# Binding a DUF6891 domain with a helical minibinder

An aspartate on a loop of the target, a DUF6891 domain-containing protein from Actinoplanes, offers a binder both its charge and its backbone. Beside it lies a surface rich in histidines and other aromatic residues. Our 63-residue minibinder meets this site mainly through its third helix.

Target sequence: MTGTDRERLDTALANLRGQGVAVVVDLSGSSGVRDWDHADYLKAAATAGTGRWVGTHVGCDEHRGAYWDADGTLRYGHTNKPVTEVWLHHSHPEVARLLVDALAAAGLAVSWDGNPDSSVLLALAGGR

Starting binder: GISKEEFMRKVEERAREAKASGSMSIVEVIDSLAKENFGDDPTSEEERMIPDGLGKANRIFNQ

Predicted complex (target, then binder):
């Protein structure tokens, strides 16, 4: 297995951007999720001249974002536990399909039930 | 708390009304519903509903 989860994710998201999808990613320790930064998805899409977007979300009751540790592990910002699930939100079901394909092509474990109202689940093994 | 199915139904209803009347933007639809149903300290499940709701409202506005 080559590369880290960070590198694989970056590859998949670059693939999506190359297909004309606006991608908003904040997996750092910044607090974006709890402030409902959802307007940023629409702004990014408008700036790119598209109605197609993907955004990320890692929040939970005791966690408020994530950061990439020096060892390449994604960790929750205030517990430092490894993140094993990342939810990826989308503007359209056809964008969700592109996202699933890009993540799988990059070697990441991904699932989606096909429902337009469902986000895409990225499963991380906690590896570097 | 409110189920995802119920939240998404509320999003559809308000987004359709907002589109027809011009009364709210996509963001205003989602912000108002999040405030009404989740308050100031949503659970992680509730937080995940917000961007899914944004996607649905966006699709409705652009139908």
């Amino acid at each position: 297995m080559t590369g880290t989860d960070r590198e694989r994710l970056d590859t998949a998201l670059a693939n999506l951007r190359g297909q004309g999808v606006a991608v908003v990613v904040d997996l750092s320790g910044s607090s974006g999720v709890r402030d409902w930064d959802h307007a940023d998805y629409l702004k990014a899409a408008a700036t790119a001249g598209t109605g197609r977007w993907v955004g990320t979300h890692v929040g939970c009751d005791e966690h408020r974002g994530a950061y990439w540790d020096a060892d390449g592990t994604l960790r929750y910002g205030h517990t430092n536990k490894p993140v094993t699930e990342v939810w990826l939100h989308h503007s359209h079901p056809e964008v969700a399909r592109l996202l699933v394909d890009a993540l799988a092509a990059a070697g990441l474990a991904v699932s989606w039930d096909g429902n337009p109202d469902s986000s895409v689940l990225l499963a991380l093994a906690g590896g570097r | 708390g409110i189920s995802k199915e119920e939240f998404m139904r509320k999003v559809e209803e308000r987004a359709r009304e907002a589109k027809a009347s011009g009364s709210m933007s996509i963001v205003e639809v989602i912000d108002s519903l999040a405030k009404e149903n989740f308050g100031d300290d949503p659970t992680s499940e509730e937080e995940r509903m917000i961007p899914d709701g944004l996607g649905k409202a966006n699709r409705i506005f652009n139908q």

All structures here, and all changes in binding, are computed predictions rather than measurements.

The aspartate is target D117, which starts out in salt bridges with binder K56 and R59. Nearby, binder D52 hydrogen-bonds to target H89, while binder L54 rests against target H38, Y41 and L42.

## Helix 3 and its approach

The first mutant combines D41T and D52R. Binder D41, in a loop, has no steady partner, and D52 bonds to target H89. The prediction comes out worse than for the starting design, which we keep. No reliable pose emerges. A long cation may be a poor substitute beside H89, but the replacements cannot be judged separately.

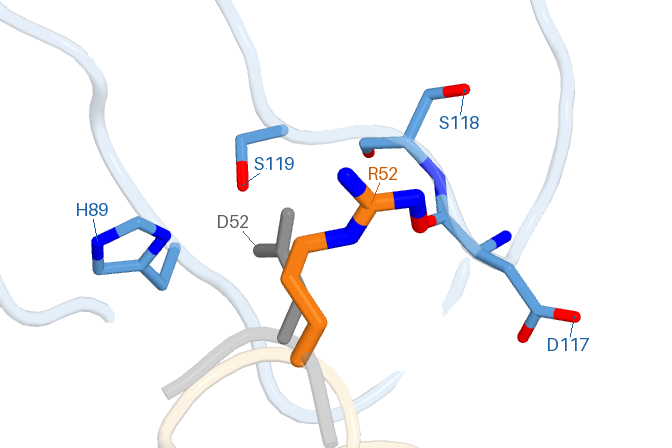
Binder D52R, old side chain gray and new orange, with target H89, D117, S118 and S119 in blue. In every panel, a dashed line is a polar contact in that particular model; the text counts only contacts that most of the models share.

Next come D31A, at a helix 2 position without steady contact, and S44D, which replaces a serine hydrogen-bonded to target D61. This mutant is predicted to perform better against the target, and both replacements carry forward. The contacts do not explain why: binder A31 finds no steady partner, and D44 puts negative charge near the negative D61.

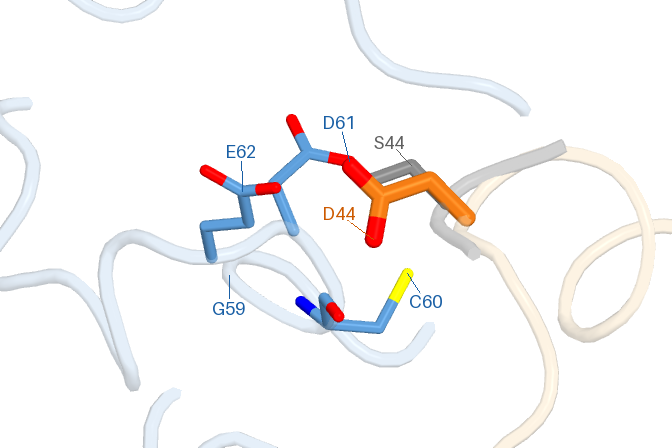
Binder S44D with target G59, C60, D61 and E62.

## Around target D117 and D61

K56Y replaces a lysine that lies against target D117 and pairs with its charge. Checked in silico, it looks like a large downgrade. The binder can no longer be placed with confidence, probably because a neutral ring cannot supply the salt bridge.

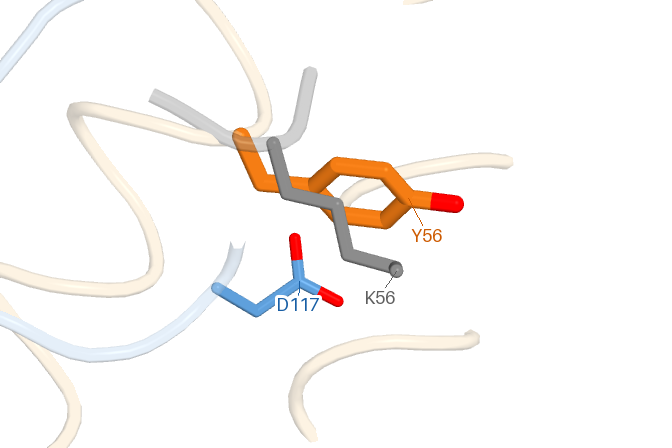
Binder K56Y with target D117.

In helix 1, K4R and M8S change a lysine bonded to the backbone of target D117 and a methionine resting on that residue. With this pair, the modelled grip is far weaker, and the pose is uncertain. Losing methionine's bulk may matter, although the arginine could also be responsible.

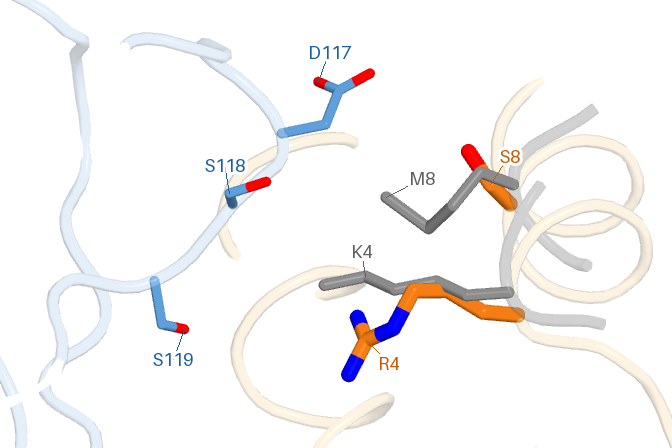
Binder K4R and M8S with target D117, S118 and S119.

K4H alone replaces the same backbone-bonded lysine. Compared with the best design so far, it is computed to be equivalent, so K4 stays. The histidine leans against target D117, suggesting that packing can stand in for this hydrogen bond.

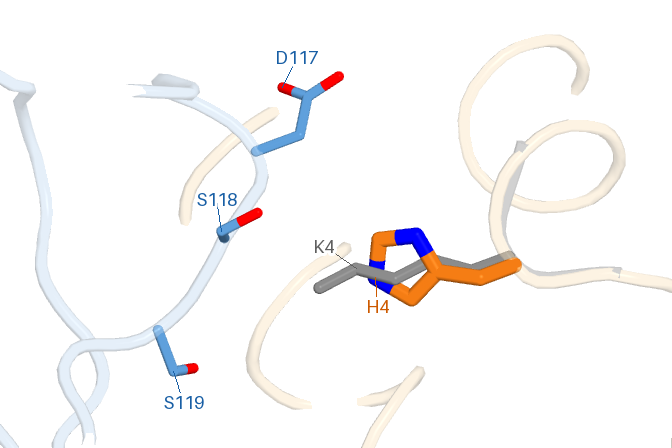
Binder K4H with target D117, S118 and S119.

D44F removes the binder's negative charge beside target D61. The mutant is predicted to perform far worse than the best design so far. It has no dependable pose, so we can only infer that a large nonpolar ring suits this spot less than serine or aspartate does.

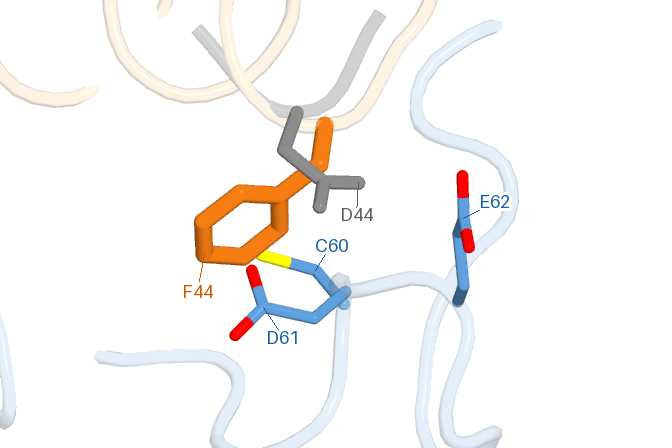
Binder D44F, laid onto the earlier design's pose, with target C60, D61 and E62.

## Along the target's histidines

P51A shrinks a proline touching target Y41 and H89, and N62E changes an asparagine with no steady partner. In silico, the pair looks like a large upgrade, and both are kept. Binder A51 still touches H89, while binder E62 lies against target H92 and hydrogen-bonds to it. Farther away, binder P42 meets target R34, and binder E47 gains a hydrogen bond to target S31 and a salt bridge to R34. Alanine may make helix 3 more regular, and glutamate's length probably brings H92 within reach.

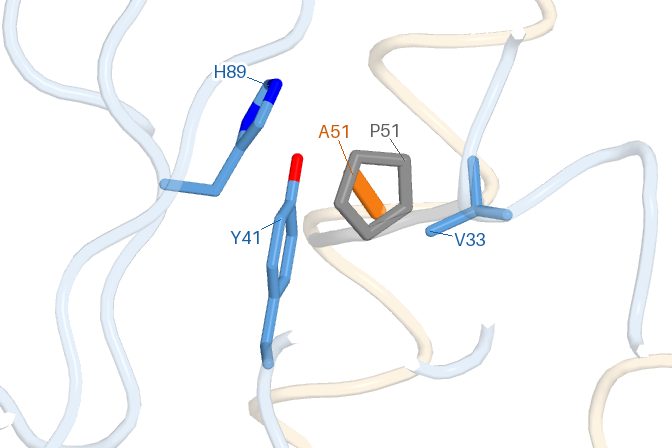
Binder P51A with target V33, Y41 and H89.

D41N and K56Y each neutralize a salt-bridging residue: binder D41 now pairs with target R34, and K56 with target D117. With these replacements, the binder is expected to hold far less well. N41 has no steady contact and Y56 only grazes D117. Either lost bridge could contribute, and the result agrees with K56Y alone.

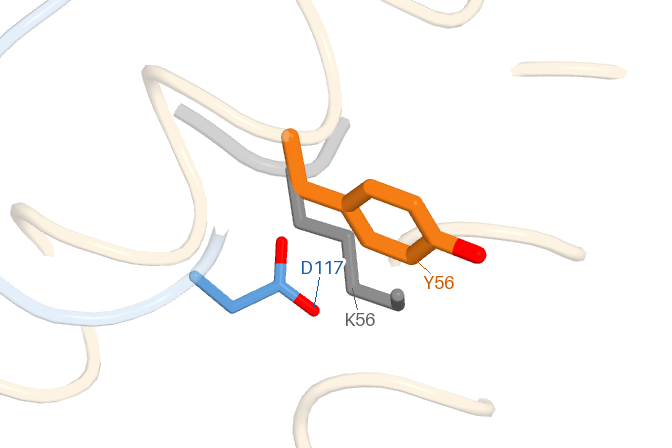
Binder K56Y with target D117.

E62M exchanges the glutamate bonded to target H92 for a nonpolar chain of similar length. Relative to the best design so far, the prediction is far worse. M62 makes no lasting contact, which suggests that reach is of little use without a good hydrogen-bonding group.

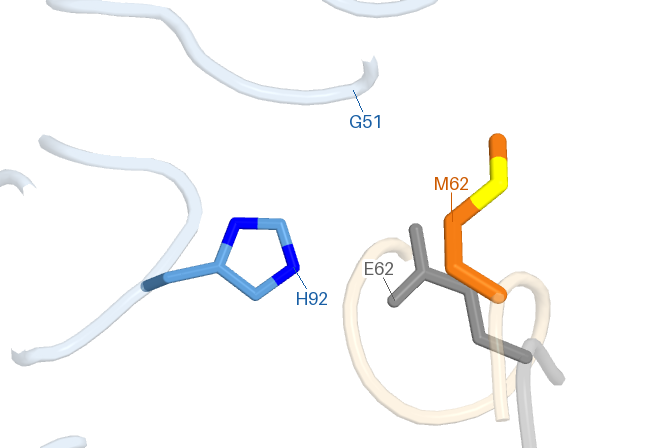
Binder E62M with target G51 and H92.

E62N returns that same partner of target H92 to asparagine, leaving binder A51 in place. This mutant is predicted to perform far worse. The shorter, neutral side chain loses H92, and new contacts from binder D44 to target C60 and binder N58 to target L42 do not compensate. The reversal isolates glutamate as an important part of the earlier gain.

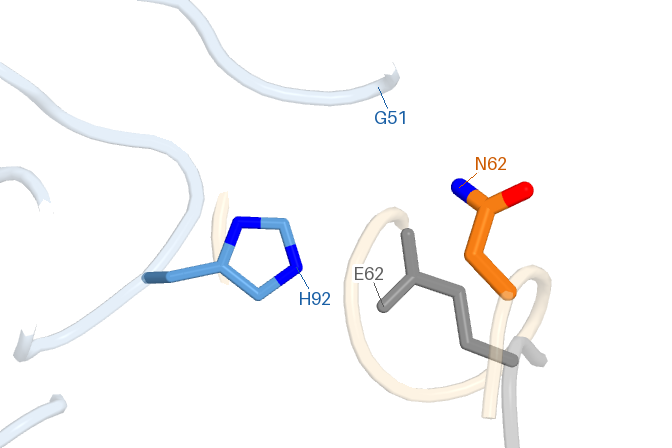
Binder E62N with target G51 and H92.

## Across the face of helix 3

E47Y and R48V replace a glutamate bonded to target S31 and R34 and an arginine lying on target W87 and H89. By computation, this looks like a large downgrade. V48 keeps both aromatic partners, while Y47 touches target V33, R34 and H57 and bonds to the R34 backbone. The added packing may not repay the lost salt bridge, though valine, a weak helix former, could also hurt.

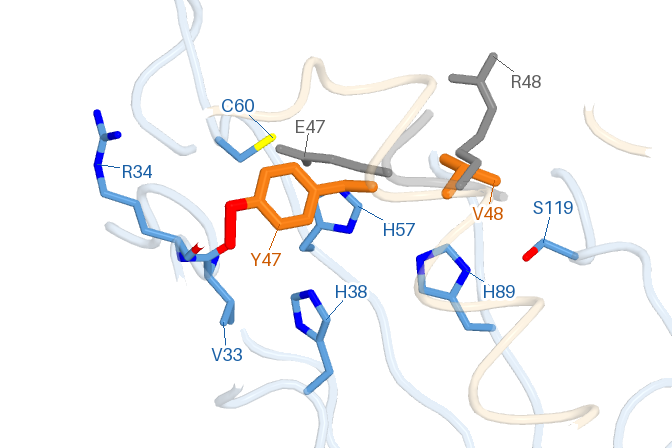
Binder E47Y and R48V with target V33, R34, H57, H89 and neighbors.

R59L replaces an arginine that bonds to the backbones of target S91 and P116, rests on them and on H92, and pairs with D117. With leucine, the predicted grip is weaker. Of those contacts only H92 remains, as we would expect of a side chain with no charge or hydrogen-bond donor.

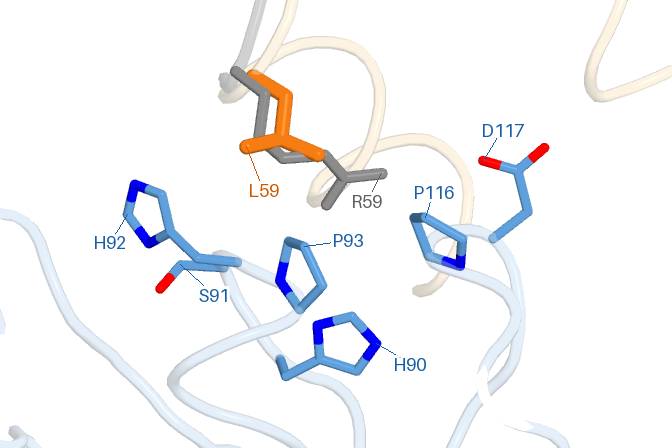
Binder R59L with target H90 through P93, P116 and D117.

K4Y changes the lysine bonded to the target D117 backbone, and G55M adds a side chain where glycine just brushes target W53, H90 and S91. The computed result falls far below the best design so far. Y4 hardly reaches the target. M55 presses on target H89, H90, S118 and S119, but binder L54 loses W53 and R59 loses its bond to S91. Methionine may be crowding its neighbors out, although its effect is not isolated.

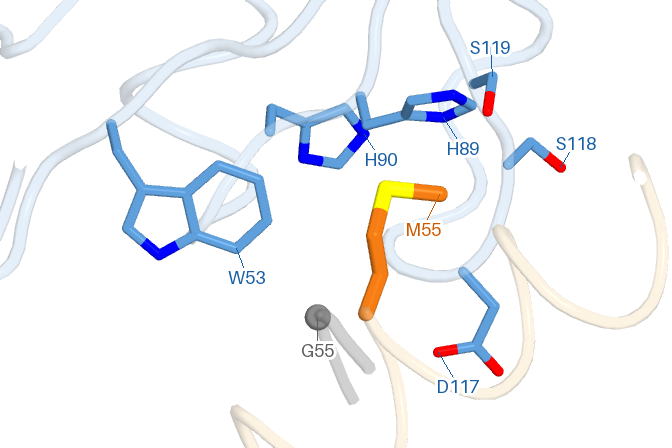
Binder G55M with target W53, H89, H90 and D117 through S119.

D44H and K56N alter the aspartate near target D61 and the lysine paired with target D117. Against the target, the mutant is expected to perform far worse. H44 only skims target G59 and C60, and N56 scarcely meets D117. The lost salt bridge is a plausible cause, as is another ring at position 44.

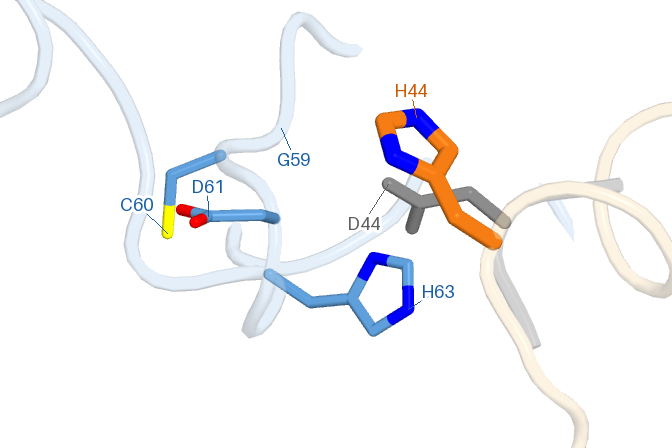
Binder D44H with target G59, C60, D61 and H63.

A34G changes a helix 2 alanine without steady contact, and R59K changes the arginine spanning target S91, H92, P116 and D117. Checked computationally, the pair looks like a large downgrade. K59 loses S91 but keeps H92, the P116 hydrogen bond and the salt bridge. Since leucine kept less and cost less, glycine may share the blame by loosening helix 2.

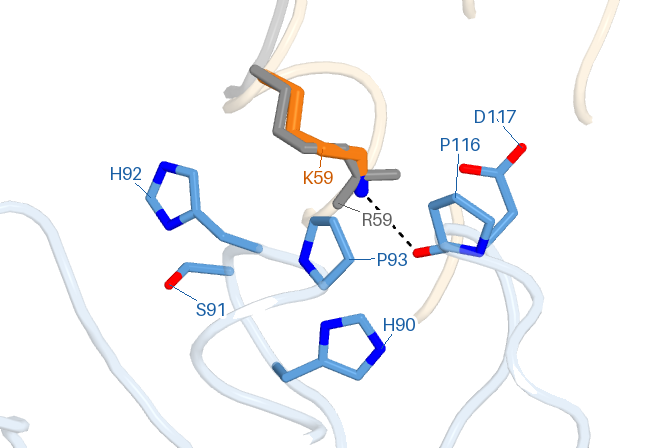
Binder R59K with target H90 through P93, P116 and D117.

## The target's helix and neighboring strands

L54F enlarges a leucine now resting on target L42 and W53, while E62M replaces the partner of target H92. With both, the modelled grip is far weaker. F54 adds target H38 and Y41, but M62 again finds no steady partner. E62M alone was very costly, so we learn little about phenylalanine.

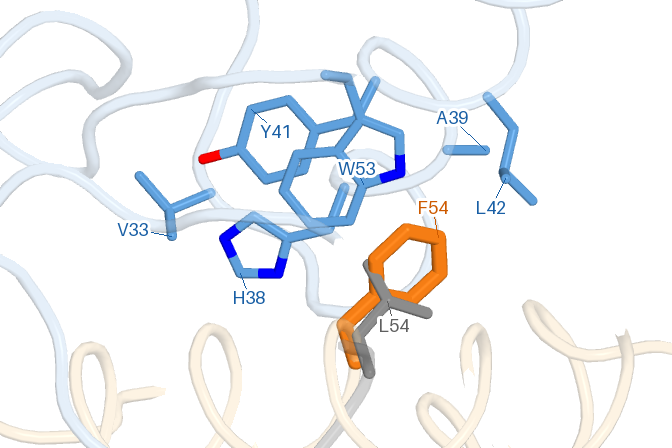
Binder L54F with target V33, H38, A39, Y41, L42 and W53.

I30E and I50T make isoleucines polar: binder I30 has no steady target contact, and I50 touches target V33. The prediction is worse than for the best design so far. Both new residues meet target H38, E30 with a hydrogen bond, while binder E47 loses target S31. Nonpolar packing, at the interface or within the binder, may be worth more than the new bond.

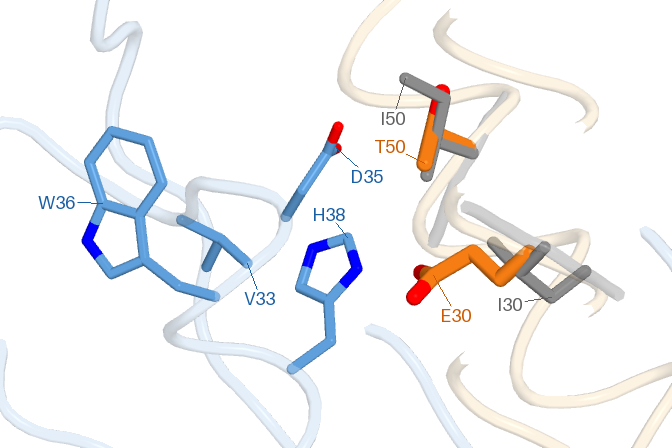
Binder I50T and I30E with target V33, D35, W36 and H38.

N58Q lengthens an amide that only brushes target L42, G51, W53, S91 and H92. The mutant is predicted to perform better than the best design so far and is carried forward. Q58 hydrogen-bonds to target W53 and the backbone of target G51. The extra methylene probably brings the same chemistry into bonding range.

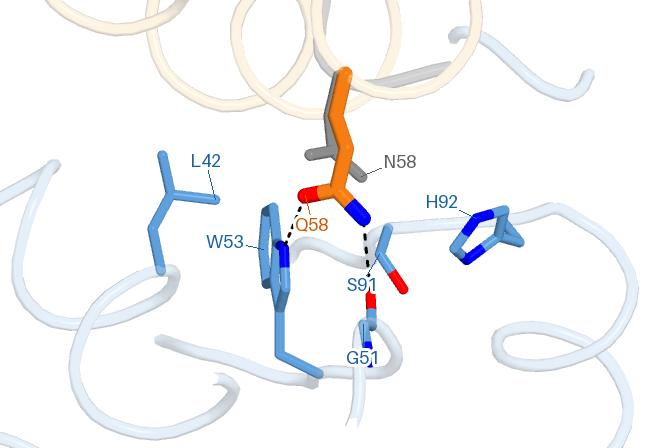
Binder N58Q with target L42, G51, W53, S91 and H92.

D52M replaces the aspartate that bonds to target H89 and lies against target D117 and S119. In silico, it looks like a large downgrade. No trustworthy pose is found, as with the mutant carrying D52R, suggesting that this polar spot needs a short hydrogen-bond acceptor.

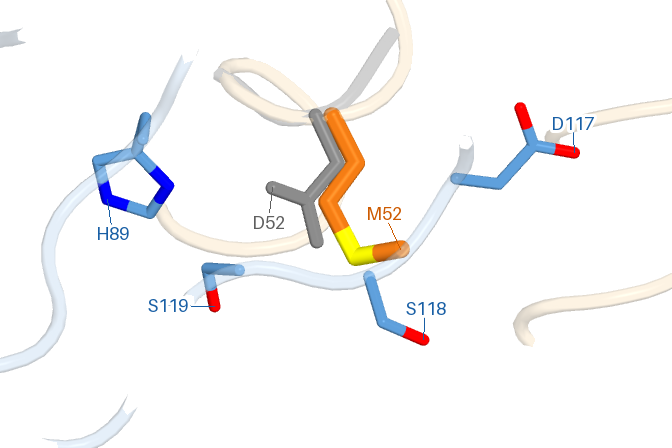
Binder D52M, laid onto the earlier design's pose, with target H89, D117, S118 and S119.

## The interface as a whole

The best design overall carries D31A, S44D, P51A, N58Q and N62E. It is predicted to bind far better than the start, with a confidently modelled interface.

Final binder: GISKEEFMRKVEERAREAKASGSMSIVEVIASLAKENFGDDPTDEEERMIADGLGKAQRIFEQ

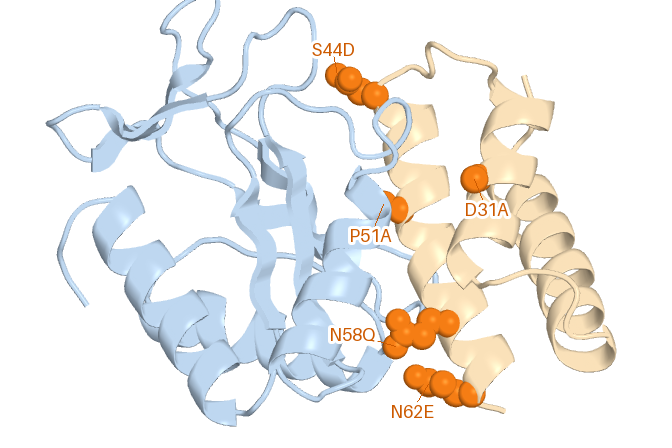
The final complex, target pale blue and binder pale orange, with side chains that differ from the start as orange spheres.

The predictions favor a third helix that puts polar groups at the right distances. On the binder, that means K56 and R59 for target D117, with the arginine also bonding to the target backbone. It also means a short aspartate at 52 for target H89, glutamine at 58 for target G51 and W53, and glutamate at 62 for target H92.

The favored design adds support whose individual value is less certain. Binder I26, V27, A31, I50 and L54 pack along the target from V33 to L42 and at W53. Binder R48 and A51 cover target H89, and binder D41 and E47 engage target R34 and S31, respectively. Binder position 4 accepts histidine as well as lysine.

The predictions argue against neutralizing binder K56, placing nonpolar side chains at 52, 59 or 62, or adding bulk at 44 and perhaps 55. On this surface, they favor keeping the salt bridges and hydrogen bonds of binder positions 52 to 62 over trading them for extra packing.